The target is an acyl carrier protein from Burkholderia: MTHTIDITETIHNTCRSVLGIPDLQSDEDFFERGVSSLTIVELQIQIEQLVQRQVPTSKLMAAPTVQGWSQVYREAAAS

The starting binder is an antibody Fv: VH: QVQLVQSGAEVKKPGASVKVSCKASGYNFLDFYIHWVRQAPGQGLEWIGKIFPLIDRKHFNQKFEDRATLTVDRSTSTVYMELSSLRSEDTAVYYCAKTQNNALDYWGQGTTVTVSS VL: DIQMTQSPSSLSASVGDRVTITCRTSGNPYGPLAWYQQKPGKAPKLLIYNADKLADAVPSRFSGSGSGTDYTLTISSLQPEDFATYYCQHNRRNLITFGGGTKVEIK

This is the structural model for those sequences.
Amino acid sequence: MTHTIDITETIHNTCRSVLGIPDLQSDEDFFERGVSSLTIVELQIQIEQLVQRQVPTSKLMAAPTVQGWSQVYREAAAS
Amino acid sequence: QVQLVQSGAEVKKPGASVKVSCKASGYNFLDFYIHWVRQAPGQGLEWIGKIFPLIDRKHFNQKFEDRATLTVDRSTSTVYMELSSLRSEDTAVYYCAKTQNNALDYWGQGTTVTVSS
Amino acid sequence: DIQMTQSPSSLSASVGDRVTITCRTSGNPYGPLAWYQQKPGKAPKLLIYNADKLADAVPSRFSGSGSGTDYTLTISSLQPEDFATYYCQHNRRNLITFGGGTKVEIK
Repeated sequence: MTHTIDITETIHNTCRSVLGIPDLQSDEDFFERGVSSLTIVELQIQIEQLVQRQVPTSKLMAAPTVQGWSQVYREAAAS
Repeated sequence: QVQLVQSGAEVKKPGASVKVSCKASGYNFLDFYIHWVRQAPGQGLEWIGKIFPLIDRKHFNQKFEDRATLTVDRSTSTVYMELSSLRSEDTAVYYCAKTQNNALDYWGQGTTVTVSS
Repeated sequence: DIQMTQSPSSLSASVGDRVTITCRTSGNPYGPLAWYQQKPGKAPKLLIYNADKLADAVPSRFSGSGSGTDYTLTISSLQPEDFATYYCQHNRRNLITFGGGTKVEIK
């Protein structure tokens, strides 16, 4: 069995776990759920350890969904 | 306790602008969207737009995108909604509301805006 | 994007009746559907969030259900204070849409 890192699935699972929202959808705005800015930074730290990429926090704040974060992290790898 | 207090009633002529304030207290103002919703007399609820105060992130109902402006004064925990080029059909009660869990859990008392010649 | 159709637009009922209001969406809103109660001259009050979760301090006679494109608000035994207008609402992809409302009147 071959495993590859799915950036979207990794972000999604980390968000569900840290936020305690098992029904979180990938296009849900974190701020509409009431996720605090401190929690966003906590998520970023955990996700970056798992996906081995770093992005500016401001880019994550501007696209506050699992889908948005997935794109931000994918673009970081390309550059 | 969460509280959203809006500015008082306004009477405007067609073509003018109106600016309604919404002062928040009792929660972490910067971490929650404030939404604006209006209700014309005898009509249903109509979403205007939202602002996220921490980073000035904004989204609008397409119907209002070219006439509505949302701004924030972080020092006073206040959001402003400005609607320009007013018409008689803009006569409504305007509400601000706070989000939680994708829903609007606290609402301001409403601001009546009357547009008449 | 997603359009909401509430039915009925109005209904008459007696105290003690079971009341059911439906909200049909033009596409799958993917979960976050809310219900509000509004009395004349007052701001709306949140009743139900996330389709079936009761908001704080809302009486247990209110319940929400549904999935996909069909959602229901039920009042199991109508009380005098429940005569009001009810709205469904979704919040998805930076767009909020309300249903047209259902006015519940005294029979």

The site centers on the target's E32, with acidic D27, E28 and D29 on one side and R33, G34, S36 and S37 on the other. Target F31, M61, A62 and P64 offer nonpolar surface. In the starting model, VH Y33, H35, K50, T99, N101 and N102 and VL N91 surround E32.

Binder residues are marked VH or VL and numbered sequentially along each chain; unmarked residues are the target's. Each step is compared with the incumbent, the best design so far. All structures and outcomes here are computed, and none comes from an assay.

VH Y33 hydrogen-bonds to D29 and lies against D29, F31 and E32. Is VH Y33D a gain, a loss or neutral for predicted binding? A large loss. The variant cannot be placed reliably on the target. Aspartate probably suffers both from lacking the ring and from bringing negative charge between acidic residues.

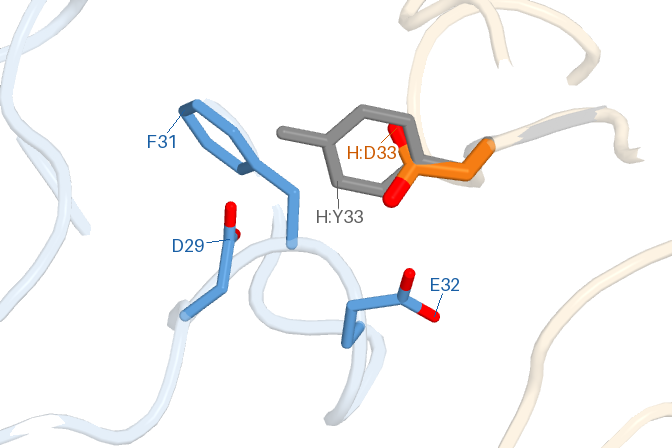
VH Y33D, laid onto the earlier design's pose, beside D29, F31 and E32, with the old side chain gray, the new one orange and target residues blue. The close-ups each come from a single predicted structure, whose polar contacts are dashed; only those that persist from model to model count as bonds in the text.

VH Q100 only grazes E32, R33 and G34. Is it true that VH Q100L would leave binding unaffected? No, predicted binding rises, and this variant becomes the incumbent. Leucine grazes the same residues, so the contacts do not explain the gain.

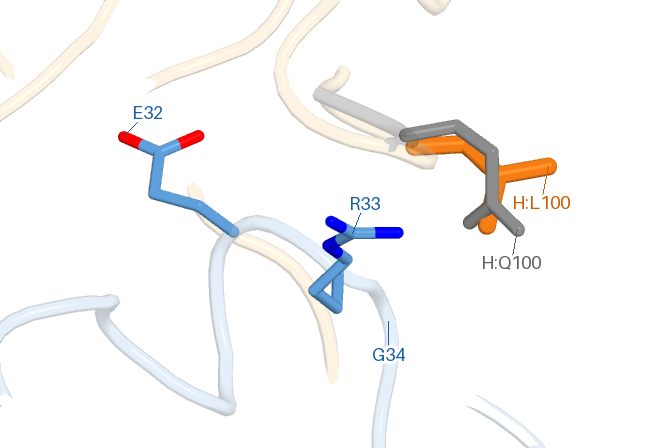
VH Q100L beside E32, R33 and G34.

VH Y33 still spans D29, F31 and E32. If VH Y33V were the only difference from the incumbent, would binding remain the same? No, it is predicted to fall sharply. Valine touches F31 and E32 but loses D29 entirely. Since valine is uncharged, the tyrosine's reach and hydrogen bond seem to matter in their own right.

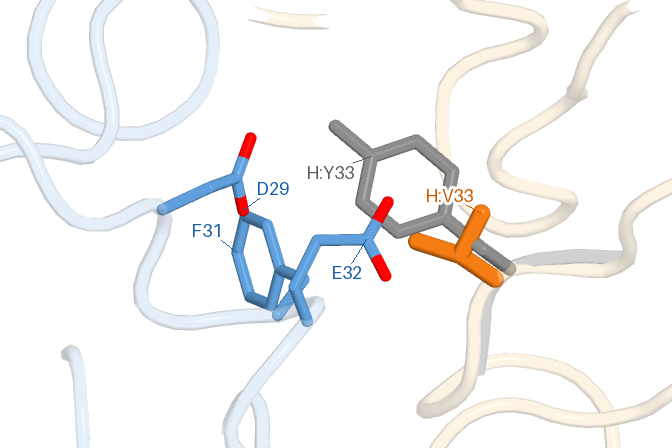
VH Y33V beside D29, F31 and E32.

VH D31 rests on S36 and hydrogen-bonds to the side chain and backbone of S37, while VL L95 has no steady target contact. Do VH D31E and VL L95V together bring a gain, a loss or neither? A predicted gain, and both are carried forward. Glutamate keeps the hydrogen bonds and leans on S37 instead of S36; valine stays clear of the target. The longer acid may fit better, but this step cannot separate the swaps.

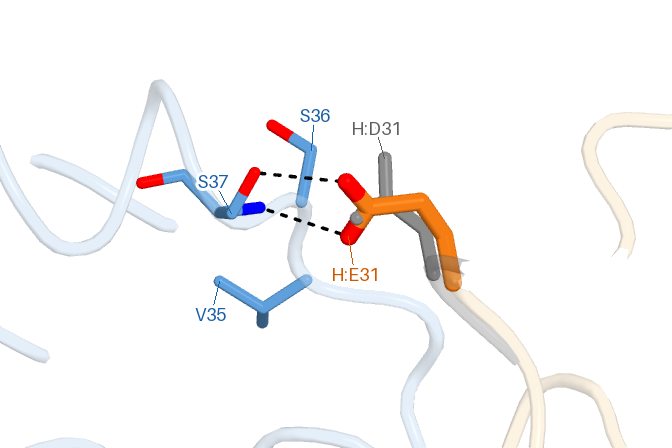
VH D31E beside V35, S36 and S37.

VH F52 sits against F31, and VH L54 brushes S37 and M61. Would VH F52Y with VH L54I leave binding unaffected? No, modelled binding drops. Tyrosine keeps the F31 contact, isoleucine settles against M61, and VH E31 picks up S36. The added hydroxyl may suit a nonpolar patch poorly, but the contacts show no clear cause, and either swap could be responsible.

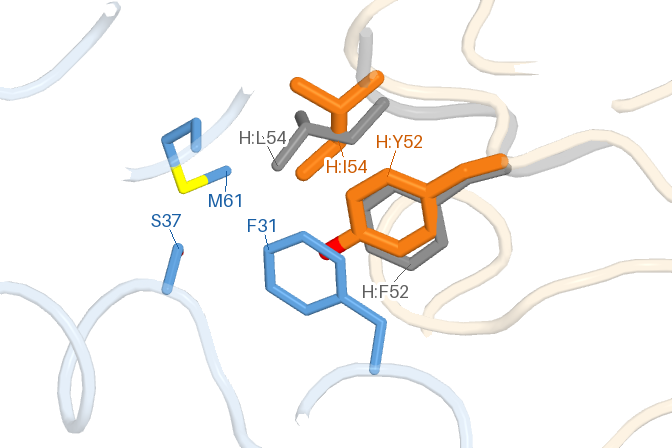
VH F52Y and VH L54I beside F31, S37 and M61.

VH K58 makes no lasting contact with the target. With VH K58I as the only change, would binding stay the same? Yes, the prediction is about the same, and the incumbent stays. VH E31 again picks up S36, but isoleucine touches nothing on the target, which probably explains the indifference.

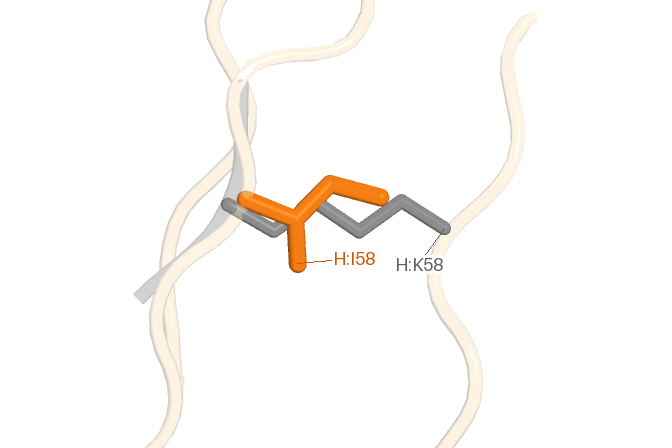
VH K58I, with no target residue close enough to be drawn.

VH E31 bonds to S37, VH L100 skims E32, R33 and G34, and VL N91 hydrogen-bonds to E32. How would you label VH E31D, VH L100E and VL N91H together: gain, loss or neutral? A large predicted loss. Aspartate restores the starting contacts with S36 and S37, glutamate skims the same residues as leucine, and histidine touches E32 without a hydrogen bond. Losing that bond and adding an acid near E32 are both plausible costs, though neither is isolated.

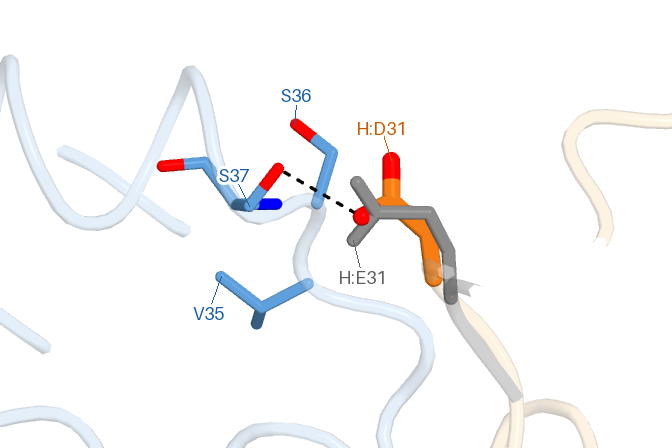
VH E31D beside V35, S36 and S37.

VH Y33 covers D29, F31 and E32, and VL N50 lightly touches R33. Is it true that VH Y33W with VL N50E would make no difference to binding? No, predicted binding drops steeply. The model finds no dependable arrangement for the complex, so there are no new contacts to read. Tryptophan may be too bulky, or the extra acid unwelcome near an acidic site.

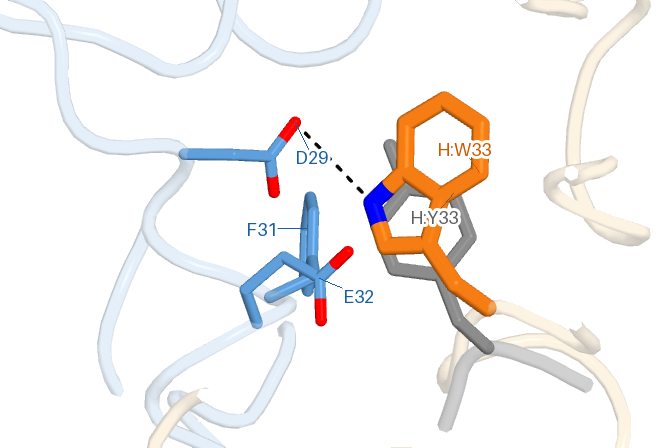
VH Y33W beside D29, F31 and E32.

VL N94 just reaches D29. If VL N94K were the sole change, would binding hold steady? No, it is predicted to decrease. Lysine forms no salt bridge, or any steady target contact, and VL R93 stops lying against D27, although VH E31 gains S36. The swap may unsettle this loop. A nearby acid does not guarantee that a new positive charge finds a partner.

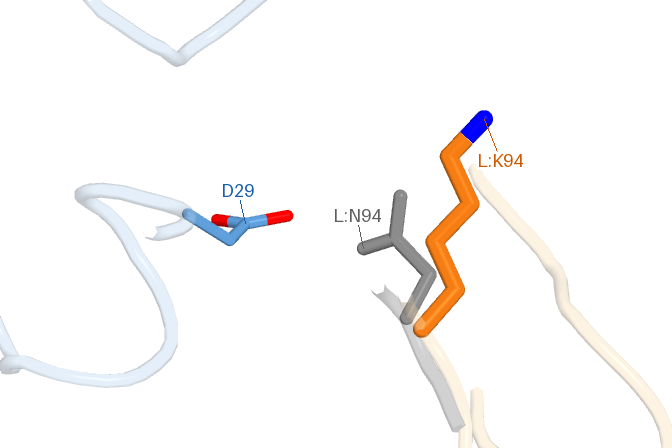
VL N94K beside D29.

VH F32 rests on G34, VH Y33 on D29, F31 and E32, and VH F52 on F31. Is the combination of VH F32R, VH Y33W and VH F52M a gain, a loss or neutral? A large loss in predicted binding. Each new residue keeps its predecessor's contacts, including the hydrogen bond to D29, and arginine adds one to the G34 backbone. However, VH R57 loses its salt bridge with D29 and its contact with P64. The larger tryptophan may displace it, though any of the swaps could contribute.

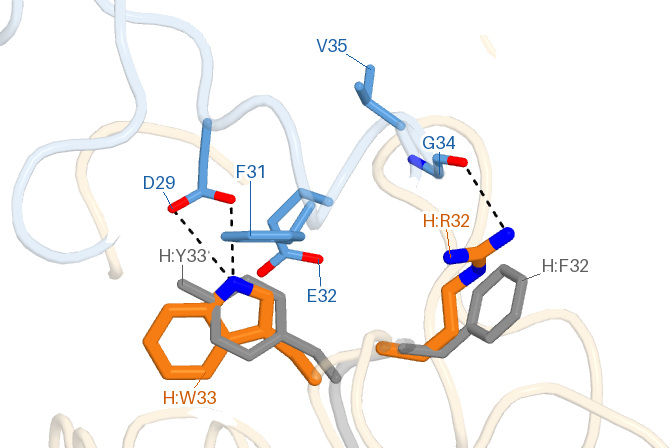
VH Y33W and VH F32R beside D29, F31, E32, G34 and V35.

VH T99 touches and hydrogen-bonds to E32, while VH N28 and VL I96 have no steady target contact. Would VH N28D, VH T99V and VL I96M leave binding unaffected? No, computed binding rises, and all three join the incumbent. Valine, shaped much like threonine, stays against E32 without the hydrogen bond; the other new residues remain out of contact. That bond seems dispensable, perhaps because E32 has other partners, but the contacts do not reveal which swap helps.

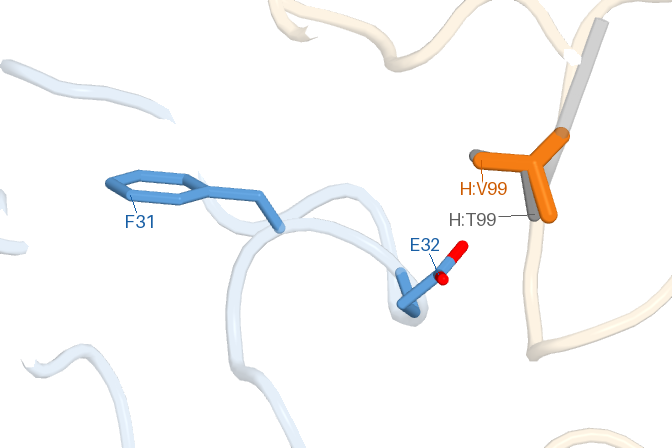
VH T99V beside F31 and E32.

VH F52 meets F31. VH R57 forms a salt bridge with D29, bonds to the A62 backbone and touches P64, while VL R93 lies along D27 in a salt bridge. With VH F52I, VH R57L and VL R93L, would binding remain the same? No, the prediction is weaker. The new side chains still touch F31, P64 and D27 respectively, and VH L54 gains F31, but the arginines' salt bridges and the bond to A62 vanish. Nonpolar contact probably cannot replace charge pairing here, though the smaller side chain at VH 52 may also cost something.

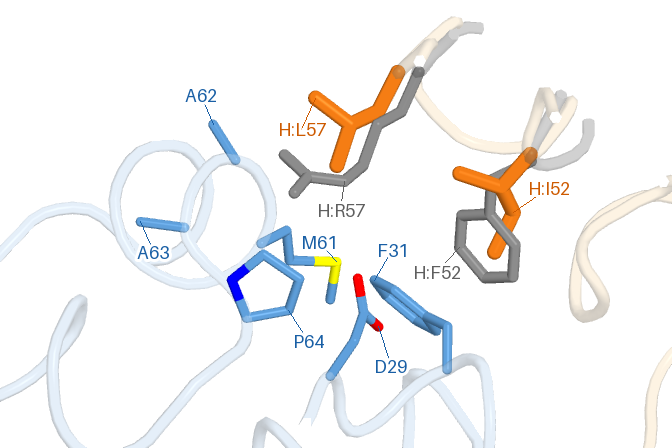
VH R57L and VH F52I beside D29, F31, M61, A62, A63 and P64.

VL N50 makes only glancing contact with R33. Is VL N50Q a gain, a loss or neutral? Neutral in the prediction, so the incumbent stays. Glutamine offers the same amide on a longer arm and meets R33 just as faintly, which suggests a tolerant edge position.

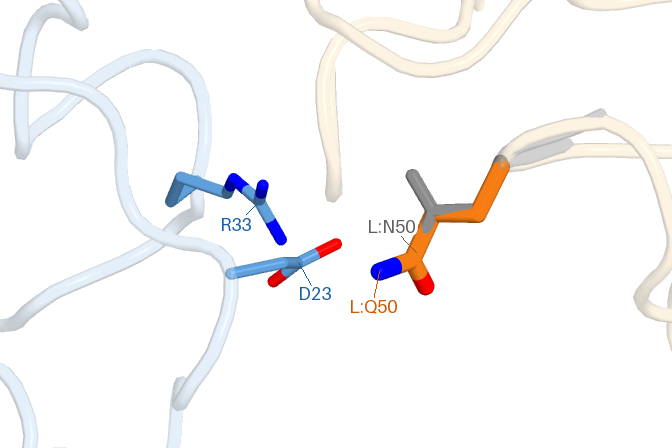
VL N50Q beside D23 and R33.

VH R57 engages D29, A62 and P64. VH N102 hydrogen-bonds to E28 and, backbone to backbone, to E32. Is it true that VH R57F with VH N102D would leave binding unchanged? No, modelled binding falls a long way. Phenylalanine holds no steady target contact. Aspartate keeps the backbone bond and gains a salt bridge with R33, but loses the E28 bond and sits close to the like charges of E28 and E32. Repulsion and the missing arginine probably outweigh the new bridge.

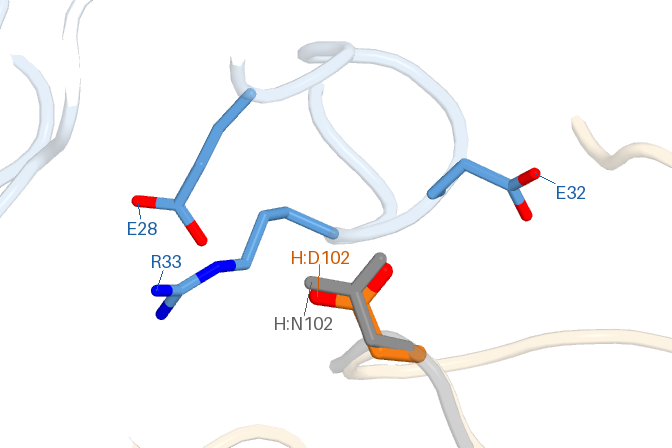
VH N102D beside E28, E32 and R33.

VH Y33 bonds to D29 and covers F31 and E32, whereas VL P32 has no steady target contact. If VH Y33D and VL P32V were the only differences, would binding be the same? No, it is predicted to decrease greatly. Aspartate touches E32 and sits near the negative charges of both D29 and E32, while valine brushes E28 and R33. VH K50 gains a salt bridge with D29 and VH N101 a backbone bond with R33, but VH R57 trades its bond to A62 for simple contact. The earlier loss with VH Y33D alone makes it the likely cause.

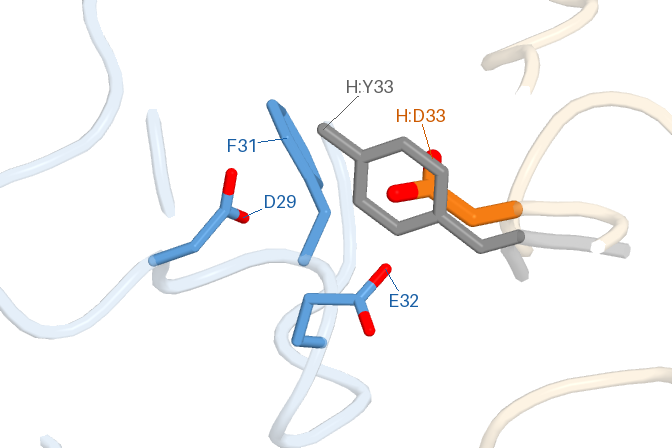
VH Y33D beside D29, F31 and E32.

The best design overall carries VH N28D, D31E, T99V and Q100L with VL L95V and I96M. It has a confidently modelled interface and is predicted to bind far better than the start: VH: QVQLVQSGAEVKKPGASVKVSCKASGYDFLEFYIHWVRQAPGQGLEWIGKIFPLIDRKHFNQKFEDRATLTVDRSTSTVYMELSSLRSEDTAVYYCAKVLNNALDYWGQGTTVTVSS VL: DIQMTQSPSSLSASVGDRVTITCRTSGNPYGPLAWYQQKPGKAPKLLIYNADKLADAVPSRFSGSGSGTDYTLTISSLQPEDFATYYCQHNRRNVMTFGGGTKVEIK

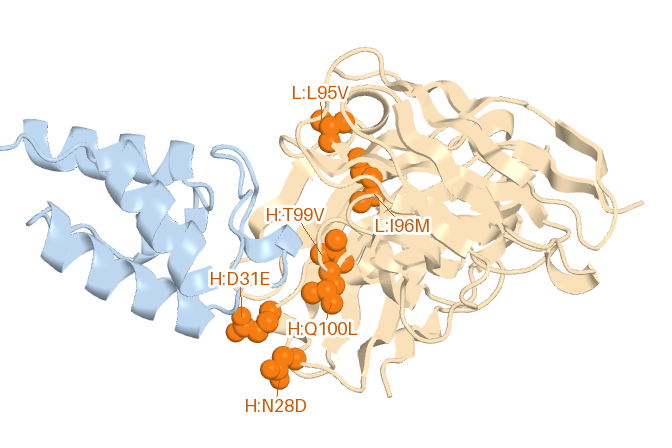
The whole final complex, with the target pale blue, the binder pale orange and side chains that differ from the start as orange spheres.

The predictions favor a binder that surrounds E32 with polar partners: VH K50 for a salt bridge, VH H35 and VL N91 for hydrogen bonds, and the backbones of VH N101 and N102. They favor tyrosine at VH 33, spanning D29, F31 and E32; every variant that replaced it fared far worse. The acidic stretch is met by arginines, VH R57 at D29 and VL R92 and R93 at D27, and by the neutral amide of VH N102 at E28.

Nonpolar side chains serve F31 through VH F52, M61 through VH L54 and I55, and G34 through VH F32. An acid at VH 31 bonds to S37. Leucine is preferred to glutamine at VH 100, and valine is accepted at VH 99. The predictions argue against placing acids beside E28, D29 or E32, trading the salt-bridging arginines for nonpolar residues, or putting lysine at VL 94, where it finds no partner.